Biochemist: What surface does this minibinder cover on the phosphotransferase enzyme family protein from Halolamina pelagica?

The target is: MLEPGSWTDVLIEQIEQKRRIAPGERFPDCFERVIDAVAANRELLDGAPAALLHGDPAHPNGFLADGRVGLLDWEIAHVGDPARELHRARRQLLESQYFDVADELETVLFDAYREAAGSLPDGFEQRREIYEAVGYLGRAGFFSKWAPDDDRPAEEIADAVAAELERRLSVIR

The starting binder is: SLAAIIISNIRQQLIENAKSNDERREKGARELDEVIEEYGDDIFDDDVSLEVLSKLFKIYFKYIL

The predicted pose of the binder on its target:
Amino acid sequence: MLEPGSWTDVLIEQIEQKRRIAPGERFPDCFERVIDAVAANRELLDGAPAALLHGDPAHPNGFLADGRVGLLDWEIAHVGDPARELHRARRQLLESQYFDVADELETVLFDAYREAAGSLPDGFEQRREIYEAVGYLGRAGFFSKWAPDDDRPAEEIADAVAAELERRLSVIR
Amino acid sequence: SLAAIIISNIRQQLIENAKSNDERREKGARELDEVIEEYGDDIFDDDVSLEVLSKLFKIYFKYIL
């Protein structure tokens, strides 16, 4: 029997799937800390609107197979919070290791969403900080895949990732 | 450049997610290319206008949502 509206459980399972493919060994407990924050906010998350989402929640940035897109080339539709999808779009389209995201770029992105969907998802700002922490698990989990392409020493990069993760977690209630 | 990175990210989302032969997303990629062609090399300038970026994001959401 399908349980109605347990978006929190769906989200935790998606986080667990990401941990299995991108464990982020340099950042012990990062997945557990984010899962704990998600679980602590069950009432808020389970009250989120539900829509058919087209994002691939298990698709790794950069892939988990041998340098090819053979394992996760297909889109996985699921029911979930459209605010999660908007946050994923912000991260995937605007975030770069070479540039900080300007506030005006974010505003333009959200305005384009409003035009396409009619409004931002209900409660988007209330859940945003949770999704920003969840999304950062990709950066932390895949550290070994992307960090070597940076010219900075690996320890300096790791310290910055740990600090950013801590900052994102610190604003979640 | 920032614009080139953003355009690449949008195109990647539209093209890579069309492997299931999704005509909607392939149409989005063509529409994106038409905007790029309309503005030419200027679209890759670091000073690319917010109006152009708005167009690109609207294409993304039109075909992803």

Structural biologist: A largely helical patch, mixing hydrophobic side chains with glutamates. All structures and outcomes here come from computation, not experiment.

Biochemist: The starting design is our incumbent, the best so far. What does swapping in Phe57Glu + Ile64Leu do?

Structural biologist: It is predicted to diminish binding sharply. Phe57, on the binder's third helix, rests against target Leu94, Val108 and Leu109, while Ile64 grazes target His54. The variant cannot be placed reliably, but a carboxylate probably suits that oily patch poorly.

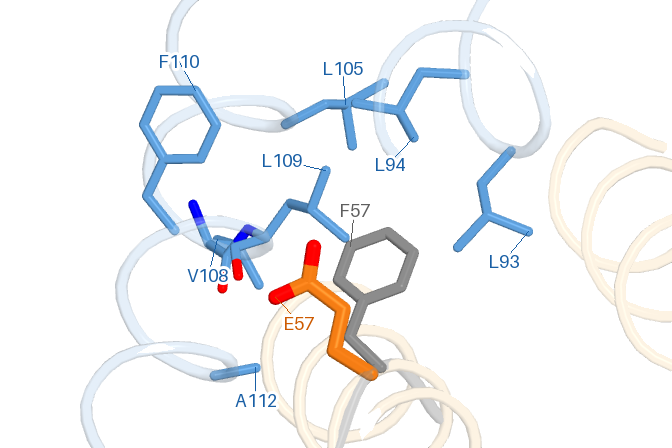
Phe57Glu is overlaid on the earlier pose, with the old side chain gray, the new one orange and target residues, including Leu94, Val108 and Leu109, blue. The close-ups each come from a single predicted structure, whose polar contacts are dashed; the text follows the consensus of the predictions, so the two can differ.

Biochemist: And Phe57Val + Lys58Arg?

Structural biologist: Predicted binding is greatly diminished, with no dependable pose. Binder Lys58 meets target Ala112 and forms a salt bridge with Glu115. Arginine preserves its charge, so I suspect the missing ring.

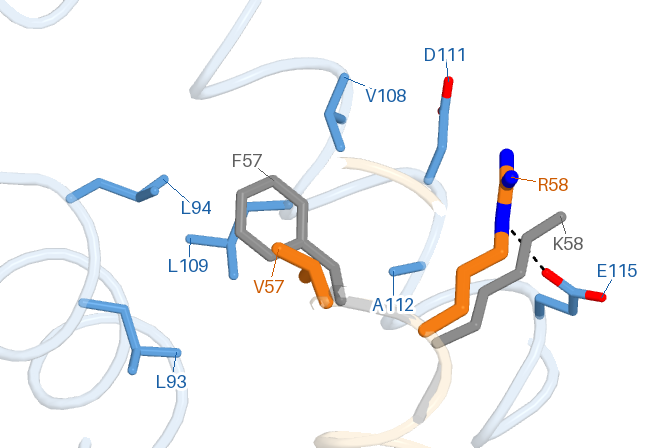
Phe57Val + Lys58Arg is shown with target Leu94, Leu109, Ala112 and Glu115.

Biochemist: What about Leu50Ala + Leu65Lys?

Structural biologist: Predicted binding is essentially unchanged, so the incumbent stays. Binder Leu50 leans on target Glu104 and Val108, whereas alanine only brushes Val108. Binder position 65 trades target Tyr113 for a faint touch on Glu85, and the pose shifts. Neither leucine seems indispensable here.

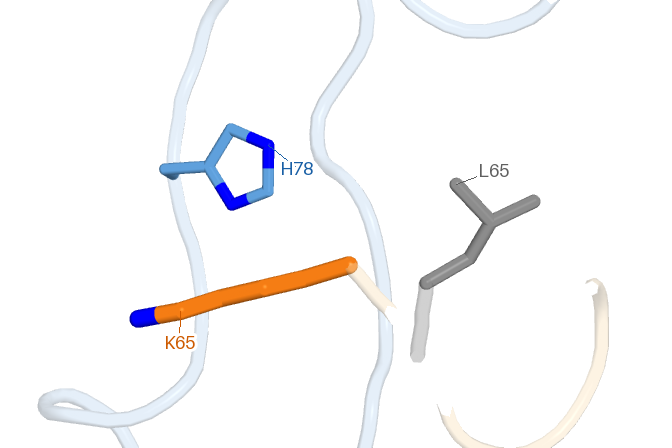
Leu65Lys appears near target His78, with the old binder overlaid on the new pose.

Biochemist: How does Ile10Trp + Gln13Tyr + Arg24Gln fare?

Structural biologist: It is predicted to diminish binding. Binder position 10 loosens against target Leu93, 13 loses its light touch on target Gln92 and Leu93, and 24 has no lasting contact either way. The binder shifts, perhaps to accommodate the bulkier rings, and its Asn9 also leaves Leu93.

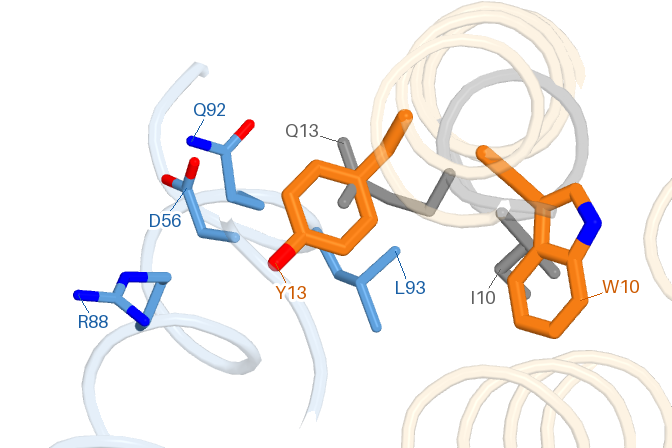
Gln13Tyr + Ile10Trp is drawn with target Asp56, Arg88, Gln92 and Leu93.

Biochemist: And Gln12Tyr + Glu16Asn?

Structural biologist: That pair is predicted to boost binding and becomes the incumbent. Neither first-helix position holds a target contact before or after. The binder moves, its Leu65 reaching target Glu85 and its Arg25 losing a salt bridge to target Glu75. The contacts don't explain the gain.

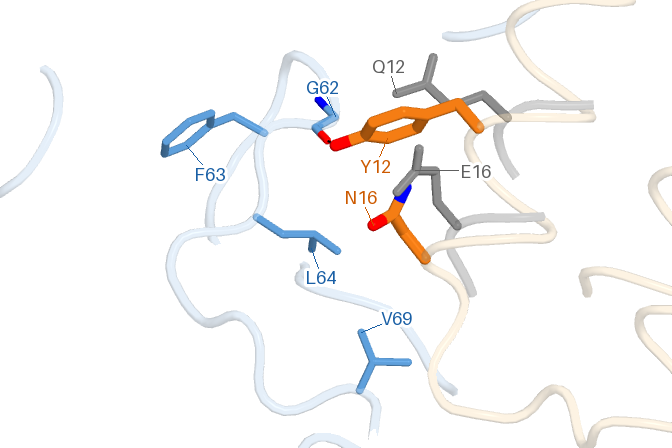
Gln12Tyr + Glu16Asn is shown with target Gly62, Phe63, Leu64 and Val69.

Biochemist: What happens with Asn9Tyr + Phe61Leu?

Structural biologist: Modelled binding diminishes steeply. Binder Tyr9 keeps target Leu93 and adds a hydrogen bond to Gln92. But binder Phe61 spans target Leu86, Ala89, Leu109, Ala112 and Tyr113, and leucine misses Leu86 and Ala89. That shorter reach plausibly outweighs the new bond.

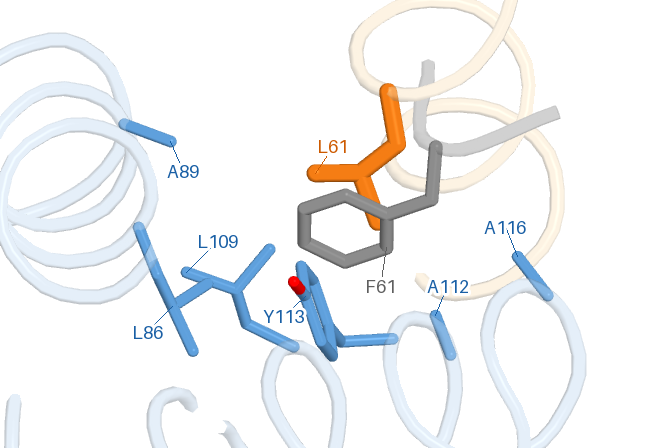
Phe61Leu appears among target Leu86, Ala89, Leu109, Ala112 and Tyr113.

Biochemist: And the trial of Asn9Gln + Lys58Val + Ile64Leu?

Structural biologist: A boost in binding is predicted, and all three swaps carry forward. In a shifted pose, binder Gln9 keeps target Leu93 and adds His59. Binder Val58 still meets target Ala112 and Glu115, without the salt bridge. Binder position 64, previously unengaged, now lies against target Glu85 and makes a backbone hydrogen bond to His54. No swap can be credited alone, but the salt bridge looks dispensable.

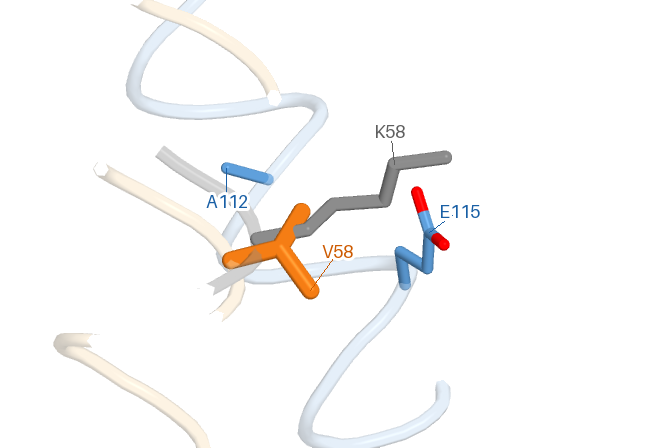
Lys58Val is drawn beside target Ala112 and Glu115.

Biochemist: What of Gln13Lys + Leu53Lys + Phe57Val?

Structural biologist: These are predicted to diminish binding severely. In the incumbent, Gln13 meets target Pro57, Leu53 skims target Leu105 and Val108, and Phe57 covers the neighboring hydrophobic patch. The variant's placement is uncertain, though removing the ring and adding charge nearby probably both hurt.

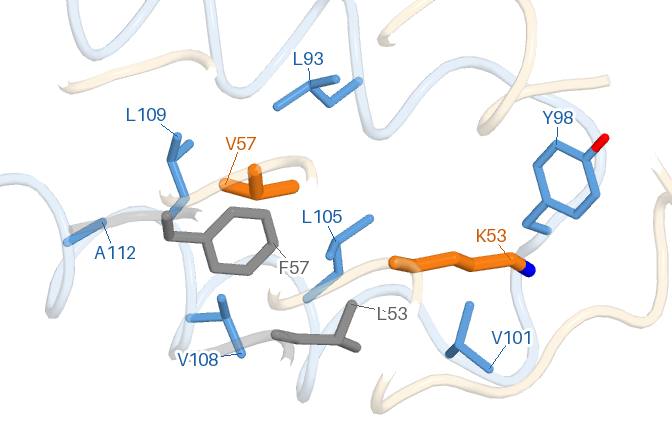
Phe57Val + Leu53Lys is shown with target Leu93, Leu105, Val108 and Leu109.

Biochemist: And Leu50Pro + Phe57Val + Leu64Gly?

Structural biologist: Expected binding is much diminished. Binder Val57 retains target Leu109 and Ala112 but loses Leu93, Leu94 and Val108. Binder Pro50 only grazes leucine's former partners, and Gly64 lets go of target His54 and Glu85. Proline and glycine may also destabilize the helix.

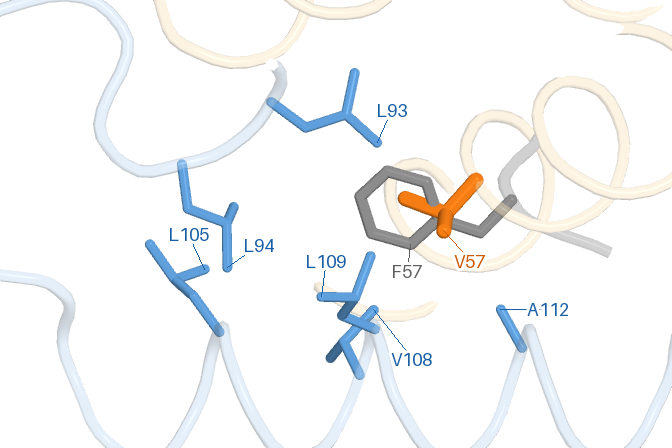
Phe57Val appears with target Leu93, Leu94, Val108, Leu109 and Ala112.

Biochemist: How about Phe57Leu + Tyr60Gln?

Structural biologist: The pair is predicted to diminish binding greatly. The pose shifts, and binder Leu57 holds only target Leu109. Binder Tyr60 hydrogen-bonds to target Asp56 and rests on Ala89 and Leu93, whereas glutamine merely brushes target Trp74. Both rings seem to offer breadth that their replacements lack.

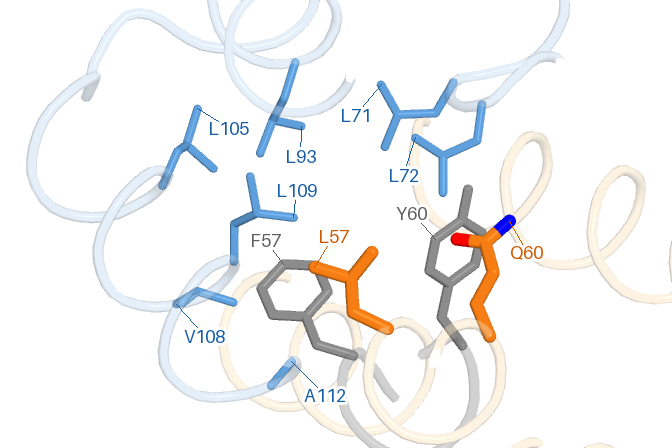
Phe57Leu + Tyr60Gln is drawn with target Leu93, Val108 and Leu109.

Biochemist: And Ile5Arg + Phe61Met + Leu65Tyr?

Structural biologist: Computed binding diminishes drastically, and no trustworthy pose emerges. In the incumbent, Ile5 has no stable partner, Phe61 sits among target helix residues, and Leu65 covers target Tyr113, Ala116 and Ala117. Flexible methionine may replace a flat ring poorly, though this trial doesn't isolate it.

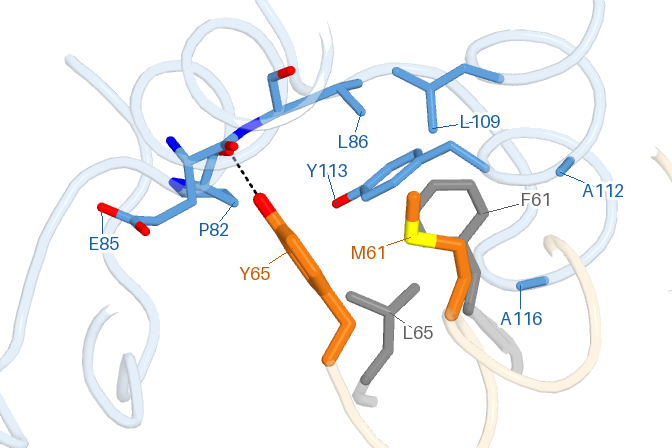
Phe61Met + Leu65Tyr is shown with target Leu86, Leu109, Tyr113 and Ala116.

Biochemist: What does Tyr12Met + Val58Ala do?

Structural biologist: It is predicted to diminish binding. In the current incumbent, Tyr12 lies against target Pro57 and Pro60, and methionine holds neither. Binder Ala58 loses target Glu115 and scarcely reaches Ala112. Either loss of packing could be responsible.

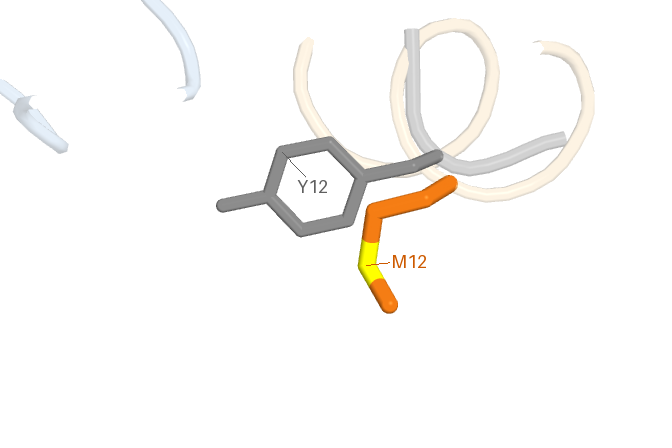
Tyr12Met appears with the old binder overlaid on the new pose and no target residue close enough to draw.

Biochemist: And Phe61Val + Leu65Ala?

Structural biologist: Predicted binding is heavily diminished. Both original binder residues meet target Tyr113 and its neighbors. The variant has no reliable placement, but its shorter side chains would presumably leave that surface poorly covered.

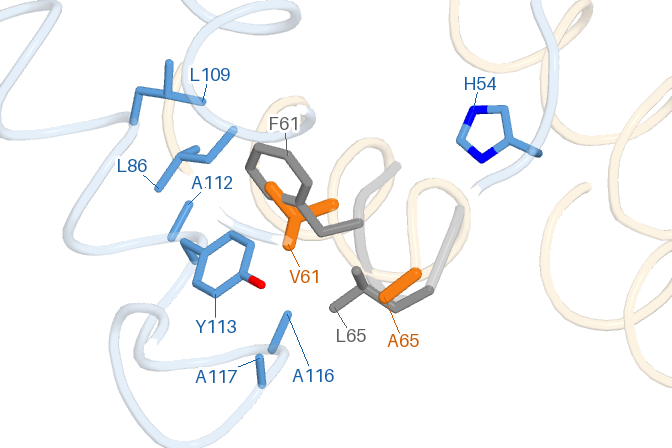
Phe61Val + Leu65Ala is drawn with target Leu86, Tyr113, Ala116 and Ala117.

Biochemist: What about Gln13Asn + Tyr60Glu?

Structural biologist: Those swaps are expected to diminish binding. Binder position 13 moves from target Pro57 to Trp74, Glu60 loses tyrosine's contacts, and binder Phe57 slips off target Leu93 and Leu94. A carboxylate is probably unwelcome near target Asp56 and Leu93.

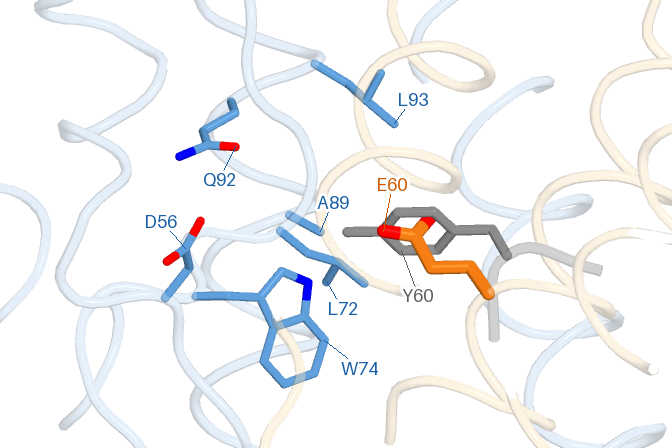
Tyr60Glu is shown with target Asp56, Trp74, Ala89 and Leu93.

Biochemist: And Gln13Leu + Ala29Ile?

Structural biologist: This trial is predicted to boost binding, giving a new incumbent. Binder position 13 gives up target Pro57, and 29, on the second helix, has no persistent target contact either way. The binder's own fold might benefit, but the contacts offer no explanation.

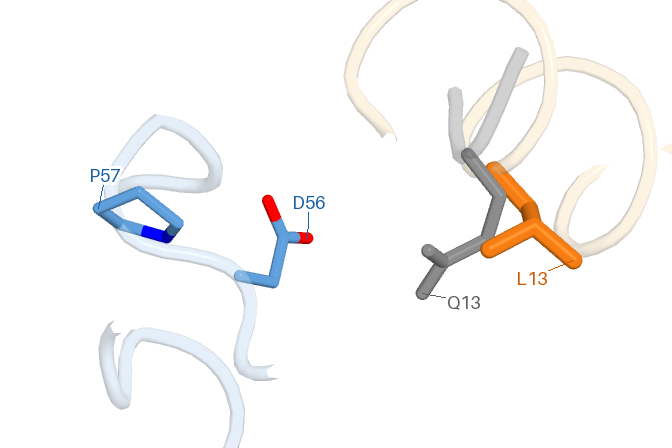
Gln13Leu appears near target Asp56 and Pro57.

Biochemist: How does Lys19Tyr + Leu50Lys fare?

Structural biologist: Binding is predicted to diminish. Tyr19, in a binder loop, keeps target His54, adds Ile76 and Ala77, and hydrogen-bonds to the latter's backbone. Binder Lys50 keeps target Val108 and trades Glu104 for Leu105. However, the pose shifts, parting binder Gln9 from target Leu93 and binder Leu64 from target Glu85, which may outweigh the gains.

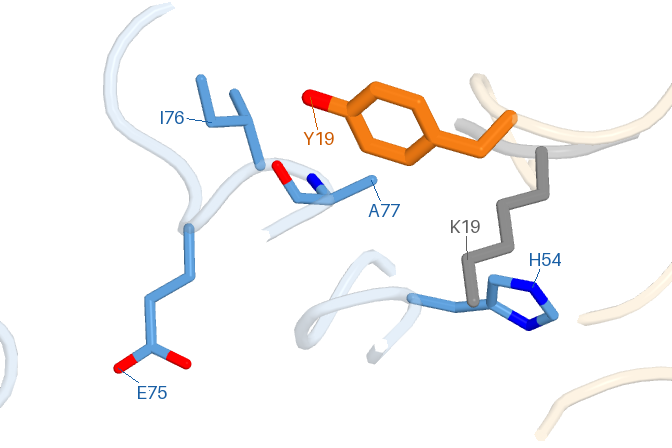
Lys19Tyr is drawn with target His54, Ile76 and Ala77, with the old binder overlaid on the new pose.

Biochemist: Which design comes out best overall?

Structural biologist: The one carrying Asn9Gln + Gln12Tyr + Gln13Leu + Glu16Asn + Ala29Ile + Lys58Val + Ile64Leu. Together these are predicted to boost binding greatly over the start, with a confidently modelled interface.

Its sequence is: SLAAIIISQIRYLLINNAKSNDERREKGIRELDEVIEEYGDDIFDDDVSLEVLSKLFVIYFKYLL

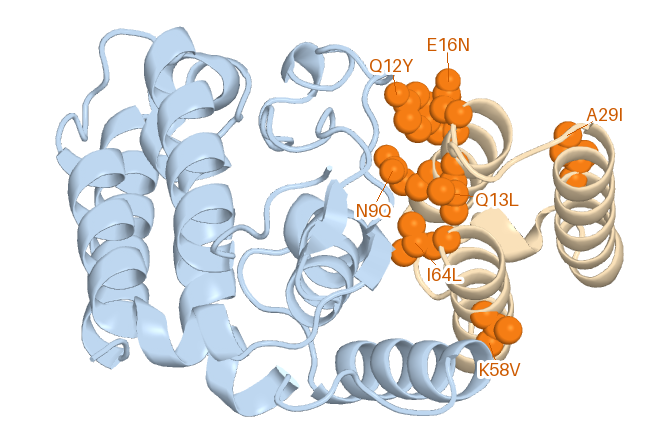
The whole final complex shows the target pale blue, the binder pale orange and side chains differing from the start as orange spheres.

Biochemist: So what does this target want from a binder?

Structural biologist: The predictions favor an aromatic face on the binder's third helix: Phe57 against target Leu93, Val108 and Leu109, Tyr60 against target Leu93, and Phe61 reaching from target Leu86 to Tyr113. Every trial replacing one of those rings diminishes predicted binding, though always alongside other swaps.

Around that core, the favored design has aliphatic side chains: Val58 by target Ala112 and Glu115, Leu64 by target His54 and Glu85, and the apparently more negotiable Leu50 and Leu65. Its first helix adds Gln9 at target Leu93 and a ring, Tyr12, at target Asp56 and His59. The predictions argue against smaller or charged replacements in the aromatic core, and against chasing new peripheral hydrogen bonds at the expense of existing packing.